# Nanobody recognition of a chlamydial cytidylyltransferase

The target is 2-C-methyl-D-erythritol 4-phosphate cytidylyltransferase from Chlamydiia.

Target sequence: MKIISLILLAGGKGTRMGSEIPKVFLSLKKRAIILHSFELFSSMKEIDEIVVVCPKSYHSYFPSGTRFANPGKERQDSVENGFKKTTGDIILIHDGARPFITKEDVLKLLHEGIPTGAATLGSPIKNTIKQVDQNSLVEKTLDRSLLYEMYTPQLLKRELLEKGLAAAKEQKLTDDVALAELIGHPVKIVTGSSHNIKITHPIDLKLAEIL

Starting nanobody, numbered sequentially rather than by an antibody scheme: QVQLQESGGGLVQAGGSLRLSCAASGSTSGFWIAGWYRQAPGKEREFVAGIFWGGRTDYADSVKGRFTISRDNAKNTVYLQMNSLKPEDTAVYYCAVTQDFRVGLDVSEEEDYDYWGQGTQVTVSS

The predicted pose of the binder on its target:
Amino acid sequence: MKIISLILLAGGKGTRMGSEIPKVFLSLKKRAIILHSFELFSSMKEIDEIVVVCPKSYHSYFPSGTRFANPGKERQDSVENGFKKTTGDIILIHDGARPFITKEDVLKLLHEGIPTGAATLGSPIKNTIKQVDQNSLVEKTLDRSLLYEMYTPQLLKRELLEKGLAAAKEQKLTDDVALAELIGHPVKIVTGSSHNIKITHPIDLKLAEIL
Amino acid sequence: QVQLQESGGGLVQAGGSLRLSCAASGSTSGFWIAGWYRQAPGKEREFVAGIFWGGRTDYADSVKGRFTISRDNAKNTVYLQMNSLKPEDTAVYYCAVTQDFRVGLDVSEEEDYDYWGQGTQVTVSS
């Protein structure tokens, strides 16, 4: 009987797509990018509430009755603003720029992640990864078999998210489950589809139209 | 109060096509979900197709590939394009909607719809 809340992040003022509006409101297959995942999560009986973190000027992209929170300065401030609007025991945090999340992967994350309290979708790295110095000279090749690319949703028990946000203060963390790492709690990787890409650059959007 | 009016039903030969329309009045913002159900004589009403506000769709297995649900939010209208019709598609077809967004609504669950049309007859002759 766990109550499950989703925090759906529209992102801040990013303009790396060459657009005056946040990238998640650009069209993909005749719908705003963020609506793809919004509707997926909204159609799941396992999800009890959704809070969309986006600027007020974009609230009209969503149906009447949608719950919102204001974005913060950094990602974790936006997560905190969304979190304050949730009541669930389990918090999912998802990037609105990842339109291809599947029900199967969300269910897998819930099944494997709820017992651990902190979990994230991820996929094994495909490409060889090099560590470099300040002059772009190779220092070493990392062991790819131990490396995963992080996706969303990411899962945290309410208590862990509370403690992590308090401990982080002004620190900038790279993802949401890093909040659990900060307070010494282990994080489980749940392998999901590598099609769960984040739309970051214009080419990503062109490729996404084919998927 | 939302009121729904179906149209486009009638008699058609097997293999033919029909397009059903469902016009809504009394709505100010469109519908979170809309769907088509059907009831053949002597049978329970069954799910045919459903569509979410943003365009996500779902279909009963018996109609996949033959039927297409769509919506025109500007006209507050939902459509069902029915191709390759079979005698077993003969039924009264009902439009259904829920206006307000709620998490967890399933287009294939009758209980999740707030408003229902009066139905339109589709008869497919062999």

Nothing here has been measured: the structures and all effects on binding are a model's predictions.

## 1. W32Y + W53L + R56H

W32Y + W53L + R56H is predicted to diminish binding greatly relative to the starting design, which serves as the template. In the template, W32 of CDR1 lies against target F38, E39, S42 and P63, while W53 of CDR2 covers target L35, Y61, F62 and P63. Binder R56, also in CDR2, touches target L40 and hydrogen-bonds through its backbone to target E39.

The variant cannot be placed reliably, so its contacts are unknown. Shrinking both tryptophans may leave a largely nonpolar surface poorly covered, although the loss of arginine could also contribute.

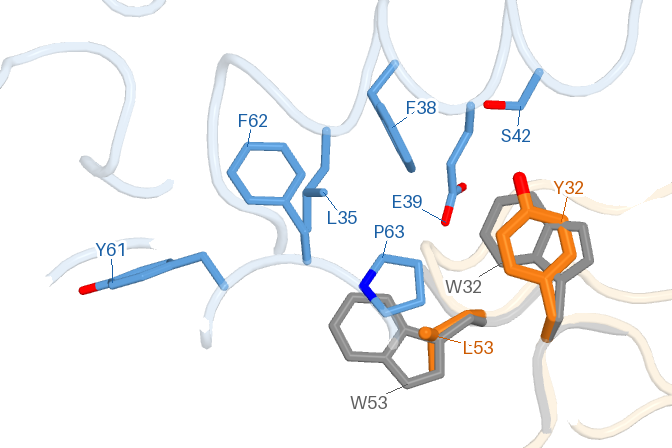
W32Y and W53L overlaid on the template's pose near target F38, Y61 and P63, with old side chains gray, new ones orange and target residues blue. Dashes in these pictures mark polar contacts in a single prediction; a bond that most other predictions lack is treated as absent in the text.

## 2. W53I + L105A

W53I + L105A is computed to be strongly unfavorable, and no dependable binding geometry emerges. Binder L105, in CDR3, only grazes target S42 and S43, so suspicion falls mainly on the loss of W53. Isoleucine is hydrophobic too, but probably cannot span target L35, Y61, F62 and P63 as a broad indole ring does.

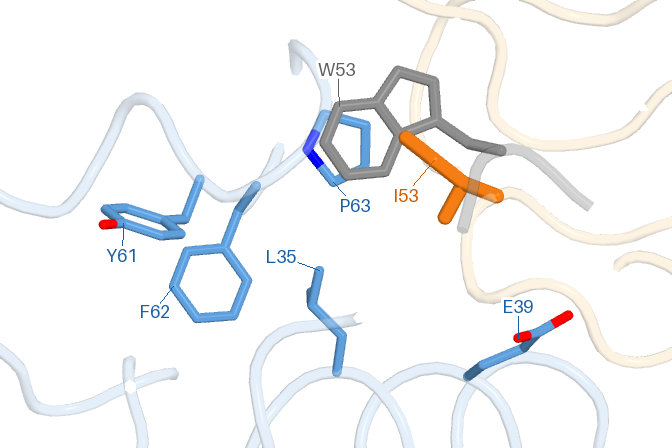
W53I beside target L35, Y61, F62 and P63.

## 3. T28I + F52Y

T28I + F52Y is predicted to boost binding. Binder position 28, in CDR1, makes no lasting contact as either residue. In CDR2, F52 rests on target E39 and S43, whereas Y52 rests on S43 alone. Binder F101 also loses its contact with target T66.

Tyrosine keeps the ring and adds a hydroxyl that may suit these polar neighbors, but the contacts do not explain the gain. Both changes pass into the template.

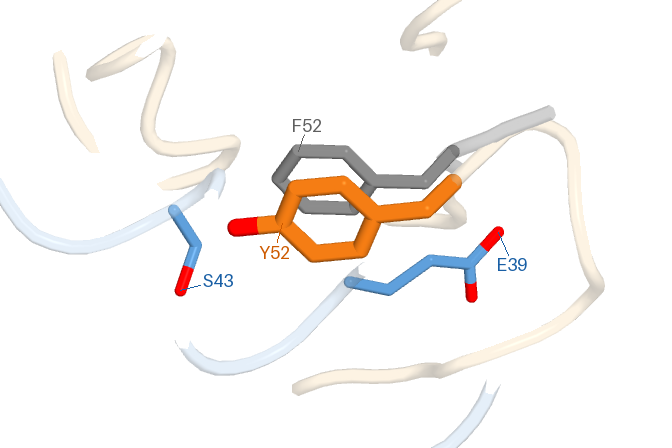
F52Y beside target E39 and S43.

## 4. W32Y + G54R

Against the new template, W32Y + G54R is computed to be highly unfavorable. Binder W32 normally meets target F38, S42 and P63, and the backbone of G54 in CDR2 hydrogen-bonds to target E39. The variant has no trustworthy placement. Arginine could in principle pair with that glutamate, but it may not fit where glycine sits, and the smaller ring at position 32 may carry its own cost.

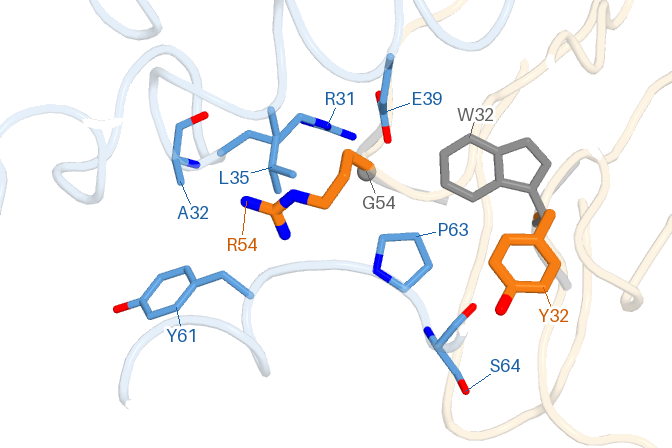
G54R and W32Y overlaid on the template's pose near target L35, E39, Y61 and P63.

## 5. G54A + R56Y

G54A + R56Y is predicted to diminish binding sharply. In the template, both binder residues hydrogen-bond to target E39 through their backbones, and R56 also lies along target E39 and L40. The variant's orientation is uncertain. Glycine permits close approaches and backbone angles that even alanine can disturb, while a rigid tyrosine may follow the target helix less well than a flexible arginine.

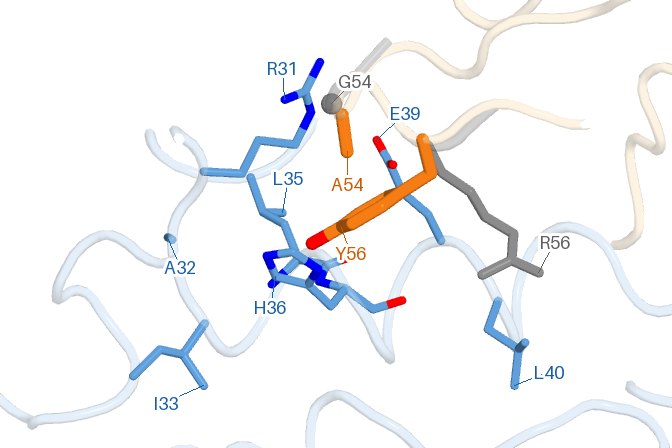
R56Y and G54A superimposed on the template's pose near target L35, H36, E39 and L40.

## 6. Y52K + R56A + V103P

The combination Y52K + R56A + V103P is computed to be very unfavorable. Binder K52 only brushes target S43, where tyrosine rested, and A56 gives up arginine's contacts with target E39 and L40. Binder G54 loses its hydrogen bond to E39 as well. In CDR3, P103 keeps valine's contact with target I50 but not with I47.

Elsewhere, binder D100 and the backbone of F101 gain hydrogen bonds to target S64, and F101 reaches target I50. These additions apparently cannot make up for the loosening of CDR2.

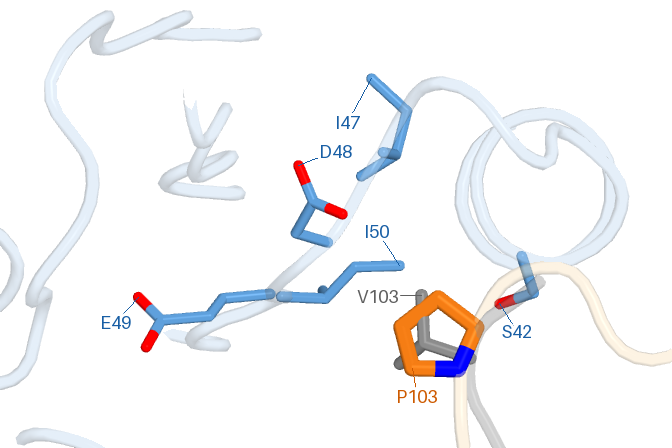
V103P beside target I47, D48 and I50.

## 7. W32H + R56K

Binding is predicted to diminish greatly with W32H + R56K, and the model settles on no clear complex. Histidine offers much less surface than tryptophan to target F38, S42 and P63. Lysine keeps the positive charge of binder R56, which borders target E39 and L40, but lacks its flat guanidinium group. Preserving a ring and a charge thus appears insufficient, though either change could be responsible.

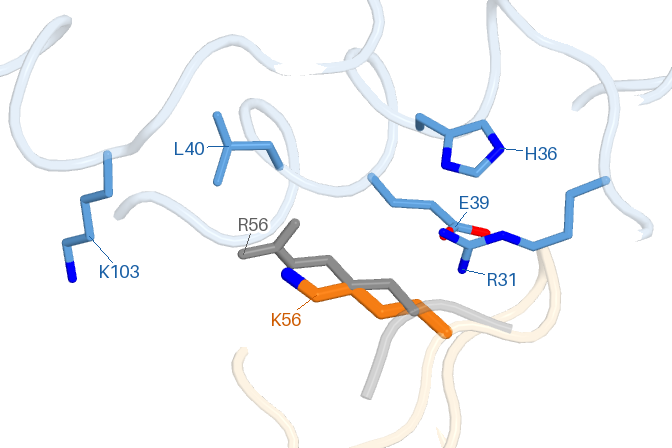
R56K near target E39, L40 and K103.

## 8. Y52K + R56G

Y52K + R56G is computed to be strongly unfavorable. Binder K52 leans on target E39, whereas tyrosine lay against S43. Binder G56 retains the backbone hydrogen bond to E39 but has no side chain to lay across E39 and L40, and binder F101 regains target T66.

Since the hydrogen bond survives, the penalty probably comes from the side chains: the ring at 52, the arginine at 56, or both.

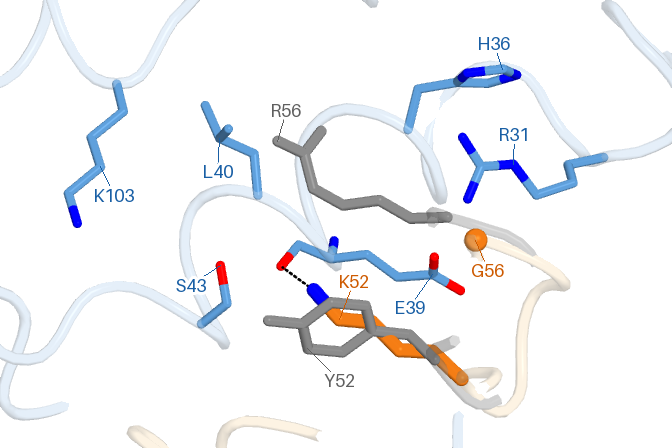
R56G and Y52K near target E39, L40, S43 and K103.

## 9. Y52K + R56I + V103P

Together, Y52K + R56I + V103P are predicted to diminish binding severely. They replace binder side chains that meet target S43, E39 and L40, as well as the valine beside target I47 and I50. No reliable structure shows what takes their place. This set differs from variant 6 only at position 56, where a larger hydrophobic residue fails to rescue the combination.

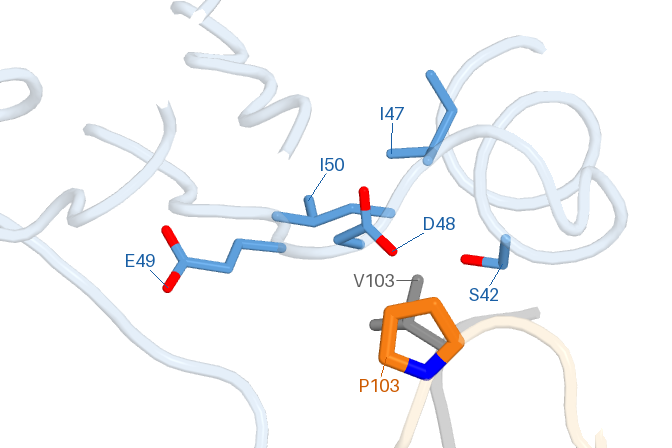
V103P with target S42, I47 and I50.

## 10. R56Y + F101Y

R56Y + F101Y is computed to be unfavorable by a wide margin, and its bound arrangement is unresolved. In the template, F101 of CDR3 nestles against target F38, S42 and P63. A hydroxyl could be costly there if buried without a partner. However, R56Y again removes the arginine lying along target E39 and L40, so the effect of F101Y alone is unknown.

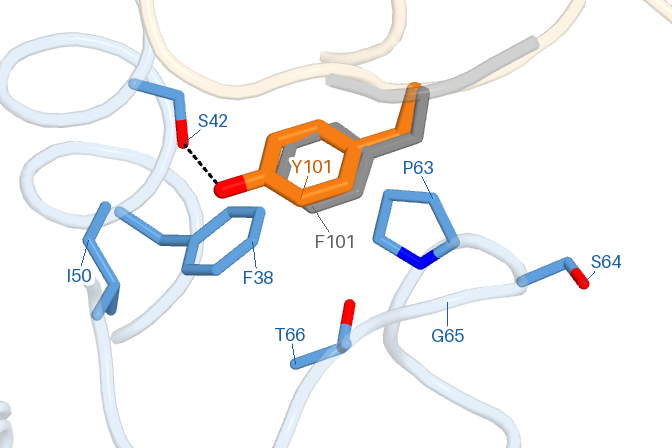
F101Y among target F38, S42, I50, P63 and T66.

## 11. G54N + D106Y

G54N + D106Y is predicted to diminish binding steeply. In the template, D106 of CDR3 forms a salt bridge with target K103, which a neutral tyrosine cannot reproduce. Asparagine adds bulk where the backbone of binder G54 approaches target E39. Either could matter, but the variant's placement is too uncertain to tell.

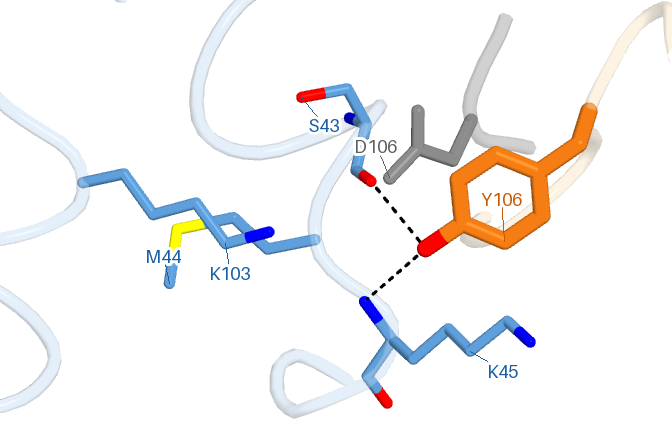
D106Y near target S43, K45 and K103.

## 12. D100Y + V107L

D100Y + V107L, both in CDR3, is computed to be favorable. Binder D100 has no persistent partner, whereas Y100 settles against target S64. Position 107 makes no stable contact before or after.

Other loops gain too: binder S29 hydrogen-bonds to target S64, W32 meets target E39, and W53 hydrogen-bonds to the backbone of target Y61. The new ring may help seat the binder along this target loop, although its effect is not separated from that of V107L. The variant becomes the template.

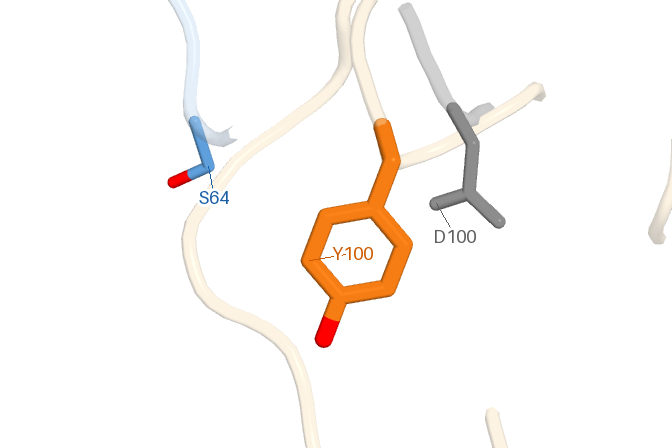
D100Y beside target S64.

## 13. Y52K + F101Q + L105Y

With Y52K + F101Q + L105Y, binding is predicted to diminish drastically, and no credible docking results. In the template, binder F101 contacts target F38, S42, P63 and G65 and shares a main-chain hydrogen bond with S64. Polar glutamine is probably a poor substitute for that ring. The variant also removes binder Y52 from target E39 and S43 and enlarges position 105, which only skims target S42 and S43.

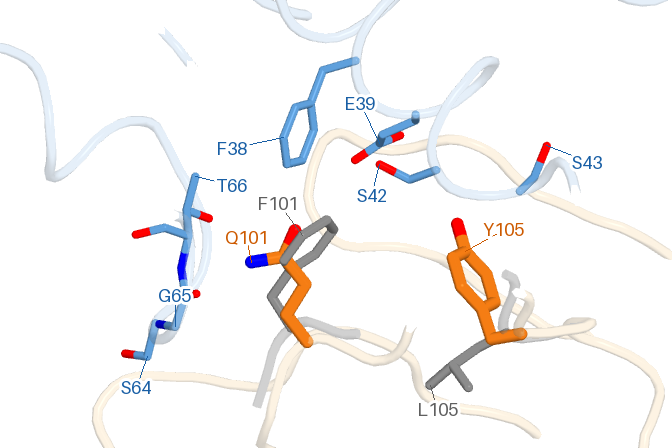
F101Q and L105Y overlaid on the template's pose near target F38, S42, S43 and G65.

## 14. S29R + T98I + E109D

S29R + T98I + E109D is predicted to boost binding. In CDR1, R29 keeps serine's hydrogen bond to target S64 and adds one to the backbone of target S60, plausibly thanks to its greater reach and multiple donors. Binder W53 picks up target L35, and F101 extends to target I50 and T66.

Positions 98 and 109 in CDR3 have no regular contact with the target in either form. R29 is therefore the most visible contributor, but effects on loop shape cannot be excluded. All three changes enter the template.

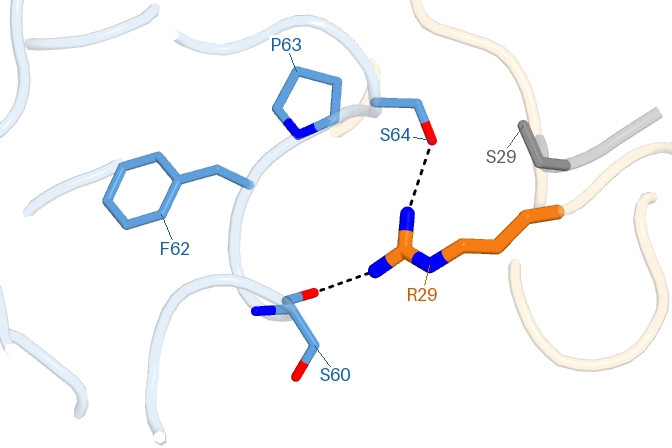
S29R beside target S60, F62, P63 and S64.

## 15. Y52M + G54K

Y52M + G54K is computed to be highly unfavorable and yields no well-defined complex. Methionine replaces the binder ring that rests on target E39 and S43, and lysine puts a long side chain where glycine's backbone bonds to E39. As in variant 4, crowding may outweigh any attraction to the glutamate.

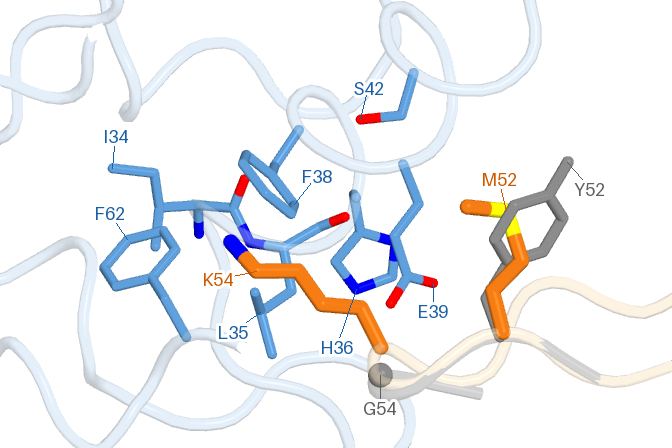
G54K and Y52M superimposed on the template's pose near target L35, F38, E39 and S42.

## 16. R29S + Y52R + Y100L

R29S + Y52R + Y100L is predicted to diminish binding greatly, so the template stands. Binder S29 keeps the hydrogen bond to target S64 but loses the one to S60. Binder R52 touches target S43 but no longer E39, L100 still meets target S64, and F101 loses target I50.

A potentially repulsive approach between binder R56 and target K103 disappears, but any relief seems too small to offset the other effects.

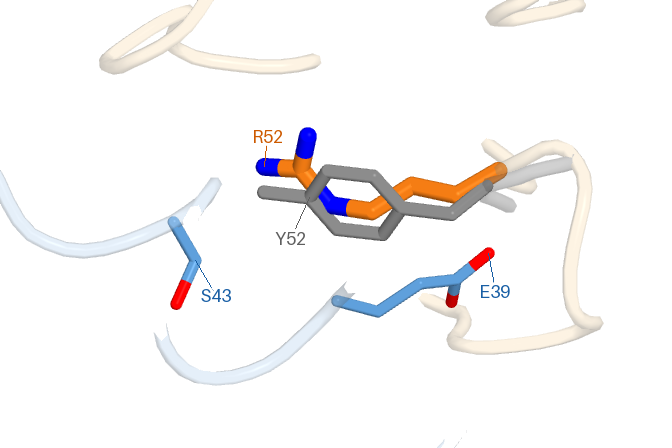
Y52R beside target E39 and S43.

## What the target favors

The best design is variant 14, which carries T28I + S29R + F52Y + T98I + D100Y + V107L + E109D. It is computed to be far more favorable than the start, and its interface is predicted with confidence.

Final sequence: QVQLQESGGGLVQAGGSLRLSCAASGSIRGFWIAGWYRQAPGKEREFVAGIYWGGRTDYADSVKGRFTISRDNAKNTVYLQMNSLKPEDTAVYYCAVIQYFRVGLDLSDEEDYDYWGQGTQVTVSS

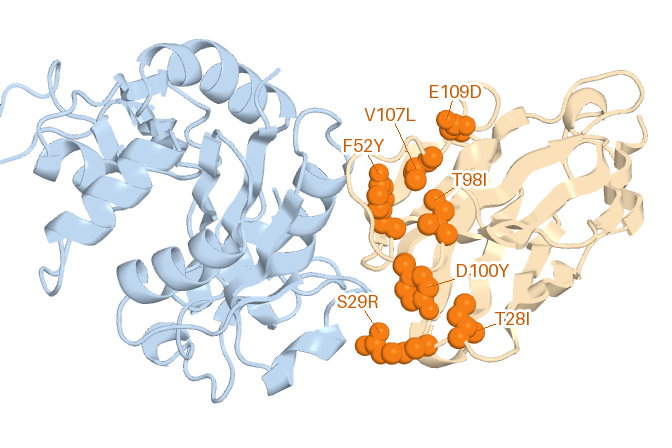
The whole final complex, with the target pale blue, the binder pale orange and side chains that differ from the start as orange spheres.

The predictions favor an aromatic core of binder W32, W53 and F101 over the nonpolar surface around target F38 and P63. Beside it, the small hydrophobic V103 meets target D48 and I50, and G104 pairs backbone to backbone with target S42.

Along the target helix bearing E39, L40 and S43, they favor a ring at binder position 52, with tyrosine in the best design, together with glycine at 54 and arginine at 56. The last two hold E39 through their backbones. Near target S60 and S64, the favored designs add a long hydrogen-bond donor at binder position 29 and an aromatic residue at 100.

Every variant combines changes, so these preferences remain inferences. Within that limit, the predictions argue against shrinking the tryptophans, making position 101 more polar, adding a side chain at 54, replacing R56, or trading the ring at 52 for a positive charge merely because target E39 lies nearby.